The target is a virion protein.

Target sequence: MVELGYFSKTWVVDVTAASDVFANPGNGQTFMLRADRKIHIARSVDNNAEATTGDCLLLADEPASFAMEVGGSIAFILADGETDGKIFITQVN

Starting antibody Fv (heavy chain H: and light chain L:, each numbered sequentially): VH: QVQLQESGPGLVKPSQTLSLSCTVSGGSIDDDDYVWSWIRQYPGKGLEWIGYILPGGVTAYNPSLKSRITISQHTSENQFSLKLNSVTVADTAVYYCARGDYQYYFDGANMIWGQGTMVTVSS VL: QSVLTQPPSASGSPGQSVTISCTGTSSDKRRIKRVSWYQHHPGKAPKLIISEDNKRPSGVPDRFSGSKSGNTASLTVSGLQAEDEAEYYCSSRLSNRDLVFGGGTKLTVL

All structures and binding outcomes here come from computed models of the complex, not from measurements.

The first design pairs H:M111L with L:K33R, and it is predicted to bind more tightly than the starting antibody. In CDR-L1, L:K33 rests against target D14, whereas the arginine forms a salt bridge with target D20. Its broad guanidinium group plausibly suits this acidic patch. L:K29 also gains contact with target A18, while L:N96 leaves target V13. Position H:111, in CDR-H3, has no lasting target contact with either side chain. The arginine is the more obvious explanation, but this design cannot separate the swaps. Both carry forward.

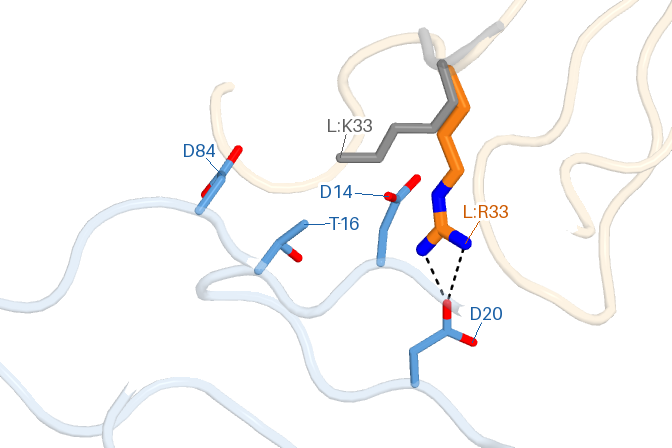
L:K33R near target D14, T16, D20 and D84, with the old side chain in gray, the new one in orange and target residues in blue. Dashes in these pictures mark polar contacts in a single prediction; the description keeps to bonds found in a majority of the models.

Next come H:D32G and H:Y104Q. The predicted hold on the target is much looser than in the best design so far. H:D32, in CDR-H1, forms a salt bridge with target K9 and leans on target P25, and glycine only grazes them. In CDR-H3, glutamine at H:104 keeps the tyrosine's contact with target V12. L:N96 gains a hydrogen bond to target D20, but H:G56 loses its backbone bond to P25 and L:K29 leaves A18. Removing the acid beside K9 looks costly, though the swaps are not tested apart.

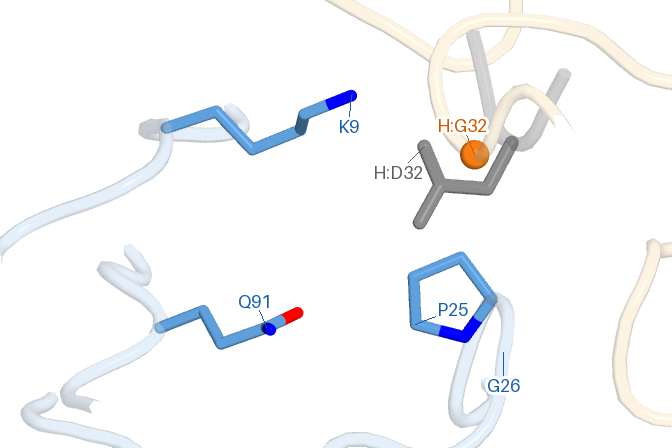
H:D32G with target K9, P25, G26 and Q91.

The L:D98E variant is predicted to bind better than the best design so far. This CDR-L3 position makes no steady contact with the target as either aspartate or glutamate. The swap keeps the charge and adds one methylene, and the contacts don't explain the gain. It carries forward.

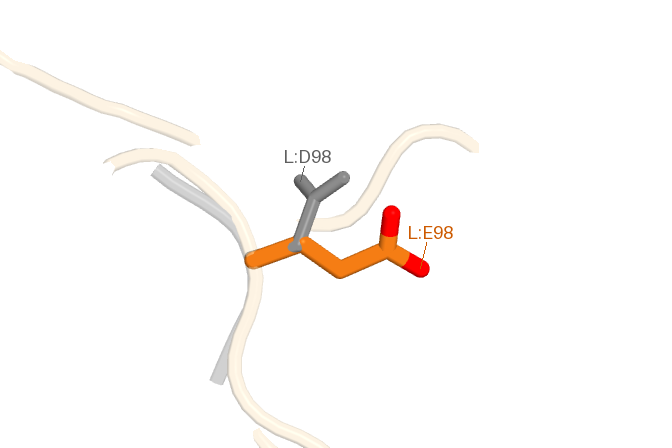
L:D98E, with no target residue near enough to be drawn.

Together, H:D33N, H:T59G and L:R97N sharply reduce predicted binding. Beforehand, H:D33 forms a salt bridge with target K9, and the backbone of H:T59 hydrogen-bonds to target N47. L:R97 lies against target V21 and N47 and bonds to the N47 backbone. The variant cannot be placed reliably on the target, so there are no new contacts to read. It removes charges, shortens a long side chain and probably loosens CDR-H2, and any of these could contribute.

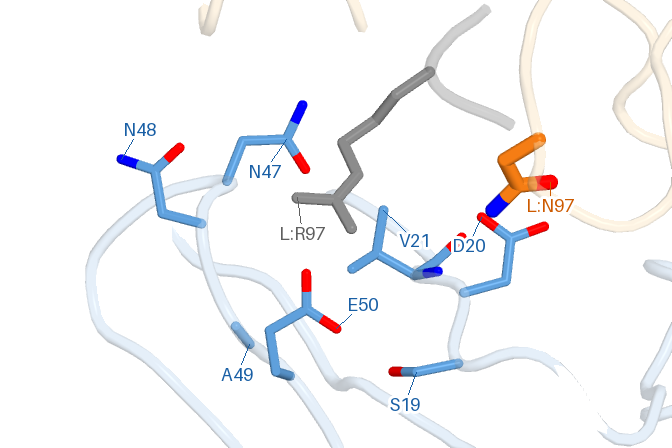
L:R97N, with the variant overlaid on the earlier design's pose, beside target S19, D20, V21 and N47 through E50.

H:G56N with H:Y105W is predicted to bind more loosely than the best design so far. In CDR-H2, asparagine keeps the glycine's backbone bond to target P25. It adds hydrogen bonds to the backbone of target N24 and G26 and sits against P25, G26 and V70. However, tryptophan at H:105 only brushes target V12, where tyrosine packs properly, and H:V58 loses target A23. The larger ring may fit poorly, or the asparagine may displace its own loop.

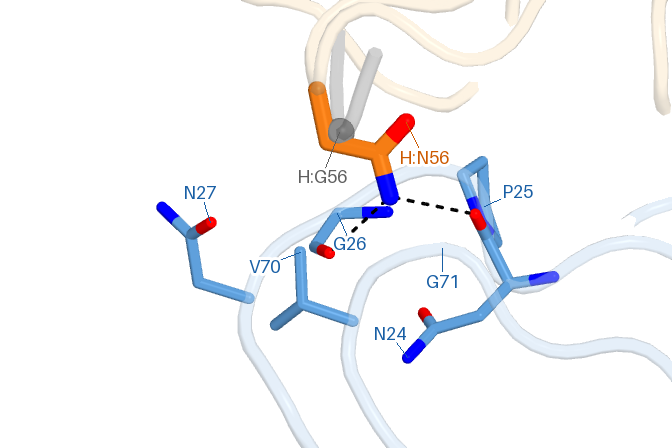
H:G56N with target N24, P25, G26, N27, V70 and G71.

The next design combines H:P55A, H:G56S and H:Y104D, and its predicted hold is tighter. H:P55 hardly reaches target P25, while alanine makes a backbone-to-backbone hydrogen bond with it. Unlike proline, alanine has an amide hydrogen to donate, which may be the reason. H:S56 keeps the existing P25 bond, adds one to the target N24 backbone and nestles against P25 and G26. H:104 goes from grazing target V12 to no regular contact. A closer fit of CDR-H2 to this target loop is a reasonable reading, though no swap is isolated. All three carry forward.

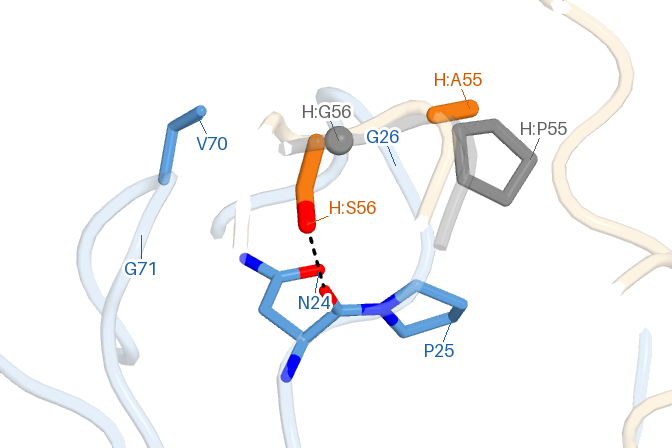
H:G56S and H:P55A with target N24, P25, G26, V70 and G71.

The L:S95R variant is predicted to bind far worse than the best design so far. This CDR-L3 serine just brushes target D20, and arginine just brushes S19 and D20, with no salt bridge. The contacts don't account for so large a drop. Evidently, putting a positive charge near an acid is not enough in these models.

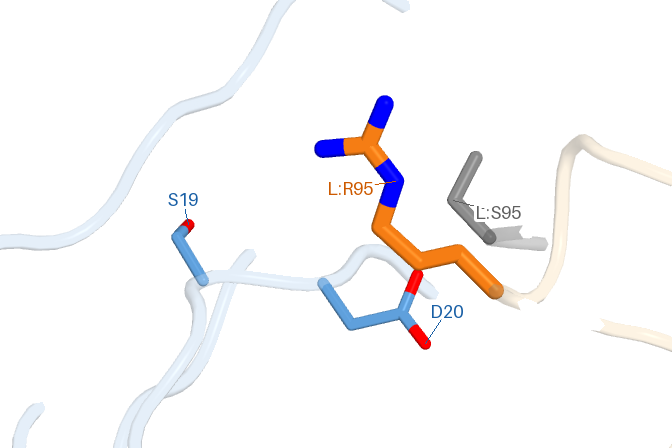
L:S95R with target S19 and D20.

In this binder, L:K29I reduces predicted binding. The CDR-L1 lysine only skims target A18, and isoleucine makes no steady contact. The more telling change is nearby, where L:R31 loses its salt bridge with target D84. A branched hydrophobic residue may alter how the loop presents that arginine.

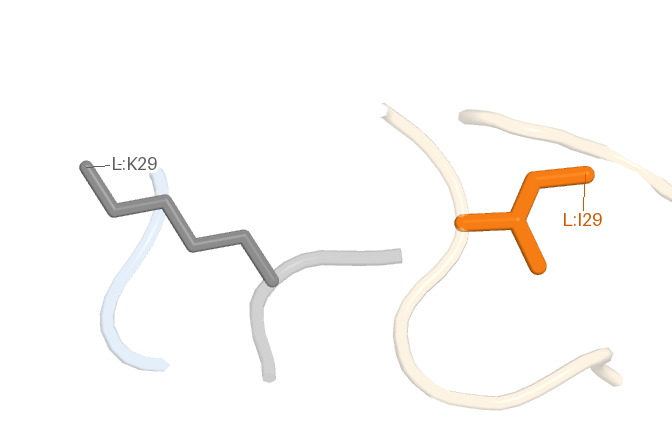
L:K29I, with the old binder overlaid on the new pose and no target residue close enough to draw.

L:R93L is expected to bind much more loosely than the best design so far. By this stage L:R93, in CDR-L3, only grazes target D14, although it forms a salt bridge with it in the starting antibody. With leucine, no trustworthy pose emerges. The arginine may supply useful charge near the acidic patch or support the neighboring loops, so its light contact understates its apparent role.

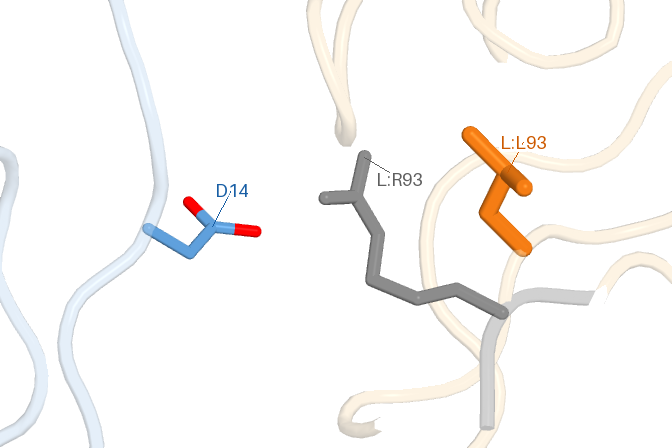
L:R93L with target D14.

With H:S56N and H:D107Y, the predicted hold is looser. Asparagine again reaches the target G26 backbone and V70, on top of the serine's contacts. H:D107, in CDR-H3, has no steady contact, while tyrosine bonds to the target V12 backbone and lies against V12 and D14. Meanwhile H:A55 loses its backbone bond to P25, and L:R97 loses its salt bridge with target E50. The new contacts apparently fail to make up for those losses, and either swap could be responsible.

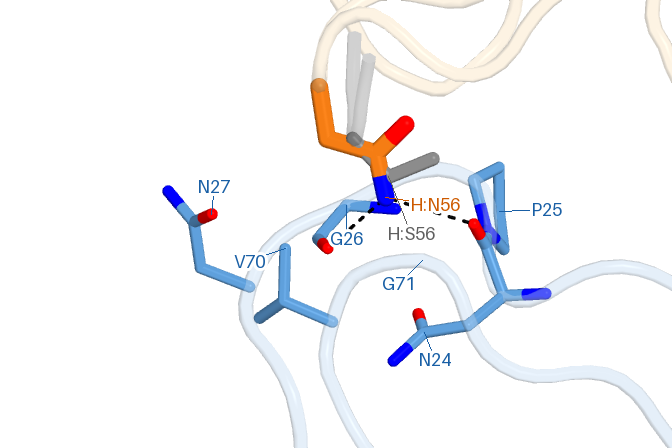
H:S56N with target N24, P25, G26, N27, V70 and G71.

The H:Y102D variant is predicted to bind far worse. This CDR-H3 tyrosine packs against target W11 and F22 and hydrogen-bonds to the A23 backbone. Aspartate instead forms a salt bridge with target K9 and a hydrogen bond to W11, and the binder shifts on the target. H:D32, H:S56 and H:V58 find new contacts, but the H:A55 bond to P25, the H:S56 bond to N24 and the packing of H:D32 on P25 all go. A small acid seems a poor substitute for a ring covering an aromatic surface.

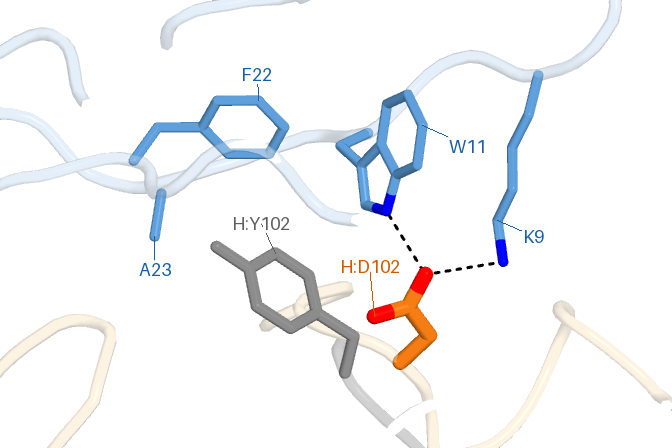
H:Y102D with target K9, W11, F22 and A23.

L:R97P greatly reduces predicted binding. The CDR-L3 arginine lies along target V21 and N47, bonds to the backbone of N47 and A49, and pairs with E50. Proline keeps only V21. Next door, L:N96 loses its packing on target D20 and its bond to the V21 backbone. Proline lacks the reach and the hydrogen-bond donors, and it probably distorts the loop too.

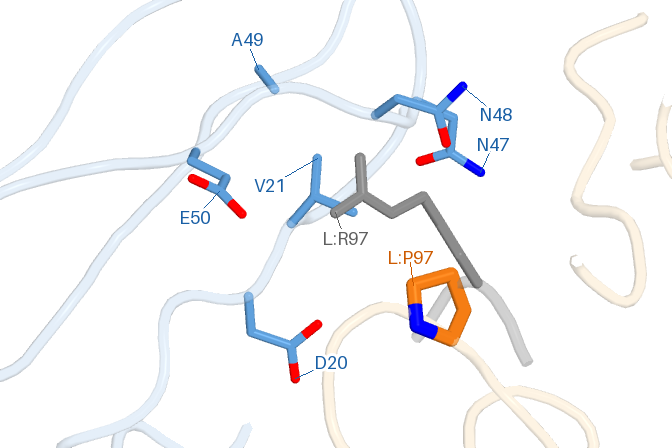
L:R97P with target D20, V21 and N47 through E50.

L:R33K, which restores the original lysine, is predicted to bind much more loosely than the best design so far. In this background the arginine forms a salt bridge with target D14. Lysine touches D14, bonds to its backbone and pairs with D20 instead, while L:R97 loses its bridge to E50. The charge is unchanged, so the arginine's shape and bonding geometry likely matter. This also supports a role for L:K33R in the first design's gain.

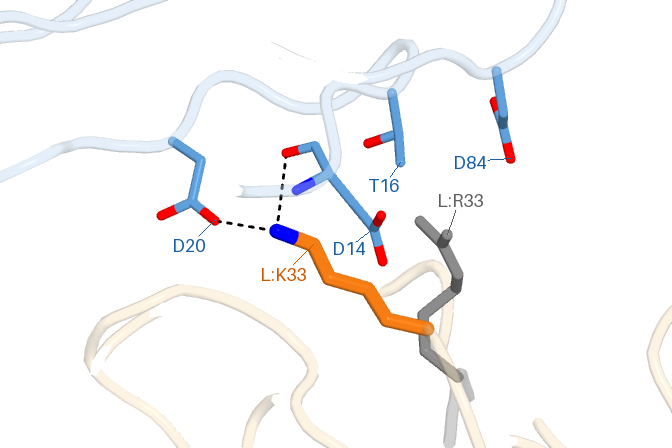
L:R33K with target D14, T16, D20 and D84.

For H:Y102K, the predicted hold is far looser. The tyrosine's packing on target W11 and F22 and its bond to A23 give way to a model with no dependable pose. Both an acid and a base fare badly here, which suggests that the site needs the ring, perhaps with its hydroxyl.

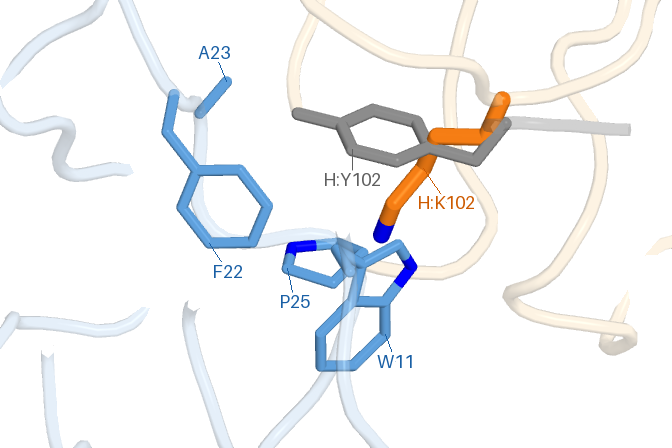
H:Y102K, with the variant overlaid on the earlier design's pose, beside target W11, F22, A23 and P25.

The variant with H:S56N and L:R34Y is predicted to bind far worse. Asparagine makes the same extra contacts as before, and H:A55 again loses its P25 bond. L:R34, in CDR-L1, forms a salt bridge with target D14 despite sitting near the like-charged K86, and tyrosine scarcely touches either. L:R97 gains a hydrogen bond to target N48. Every design with H:N56 loses ground, but each includes another swap, so the asparagine's share is uncertain.

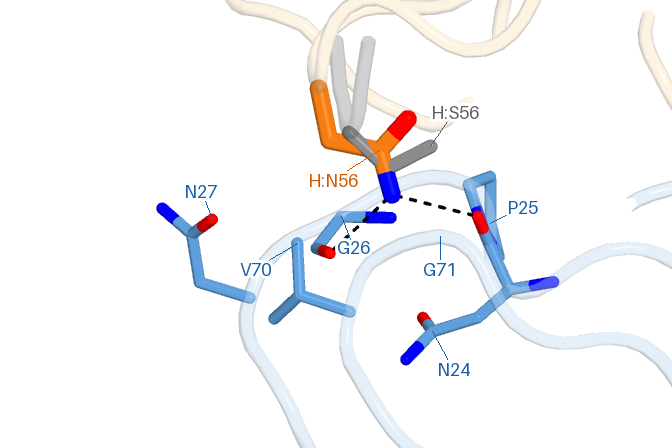
H:S56N beside target N24 through N27, V70 and G71.

In this binder, L:R97Y reduces predicted binding. Tyrosine keeps the contact with target V21 but gives up the arginine's interactions with N47, A49 and E50. L:N96 gains contact with target V13. The drop is smaller than with proline, perhaps because L:N96 keeps its hold, but both results suggest that covering V21 is not enough.

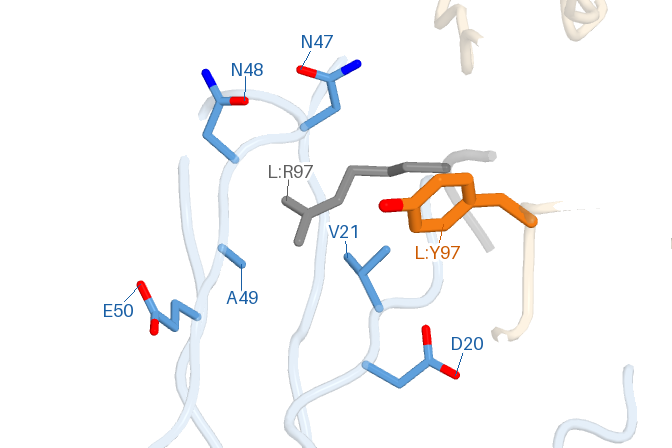
L:R97Y with target D20, V21 and N47 through E50.

L:R34F is expected to bind much more loosely than the best design so far. Phenylalanine makes no steady target contact, so the D14 salt bridge disappears, and the bridge from L:R97 to E50 goes too. As with tyrosine, relieving the repulsion near target K86 seems worth less than pairing with D14. Here the swap at L:34 is enough on its own to cause a large predicted loss.

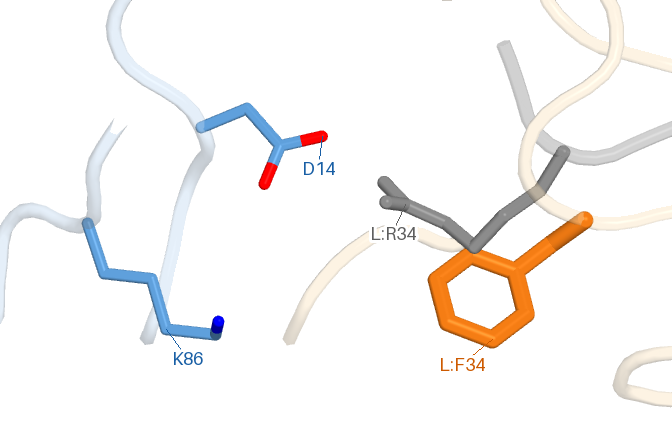
L:R34F with target D14 and K86.

The best design overall carries H:P55A, H:G56S, H:Y104D, H:M111L, L:K33R and L:D98E. It has a confidently modelled interface and is predicted to bind far better than the starting antibody.

Final sequence: VH: QVQLQESGPGLVKPSQTLSLSCTVSGGSIDDDDYVWSWIRQYPGKGLEWIGYILASGVTAYNPSLKSRITISQHTSENQFSLKLNSVTVADTAVYYCARGDYQDYFDGANLIWGQGTMVTVSS VL: QSVLTQPPSASGSPGQSVTISCTGTSSDKRRIRRVSWYQHHPGKAPKLIISEDNKRPSGVPDRFSGSKSGNTASLTVSGLQAEDEAEYYCSSRLSNRELVFGGGTKLTVL

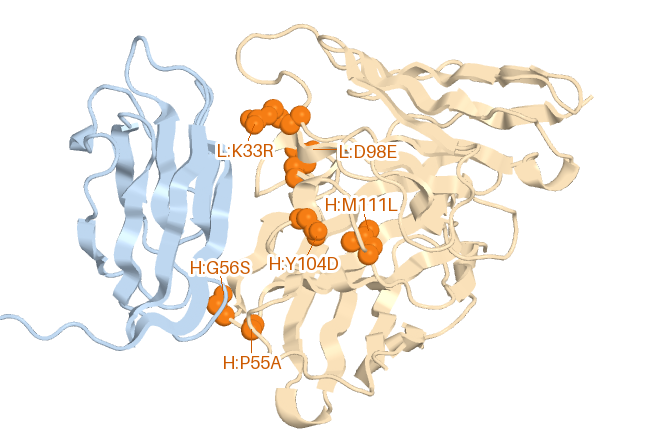
The whole final complex, with the target in pale blue, the binder in pale orange and side chains that differ from the start as orange spheres.

For this target, the predictions favor a tyrosine at H:102 against target W11 and F22, and arginines facing the target's acids. L:R33 and L:R34 pair with D14, L:R31 with D84, and L:R97 with E50 and the backbone around it. L:R93 and L:K29 are also worth keeping despite their slight contacts. On evidence from combined swaps, the models prefer small, non-proline residues at H:55 and H:56 against the target N24–G26 loop, and acids at H:32 and H:33 near K9.

The predictions argue against a charged residue at H:102, lysine at L:33, arginine at L:95, and rings or hydrophobic residues in place of L:R34, L:R93 or L:R97. They also caution against larger side chains that add local contacts while existing backbone bonds and salt bridges are lost elsewhere.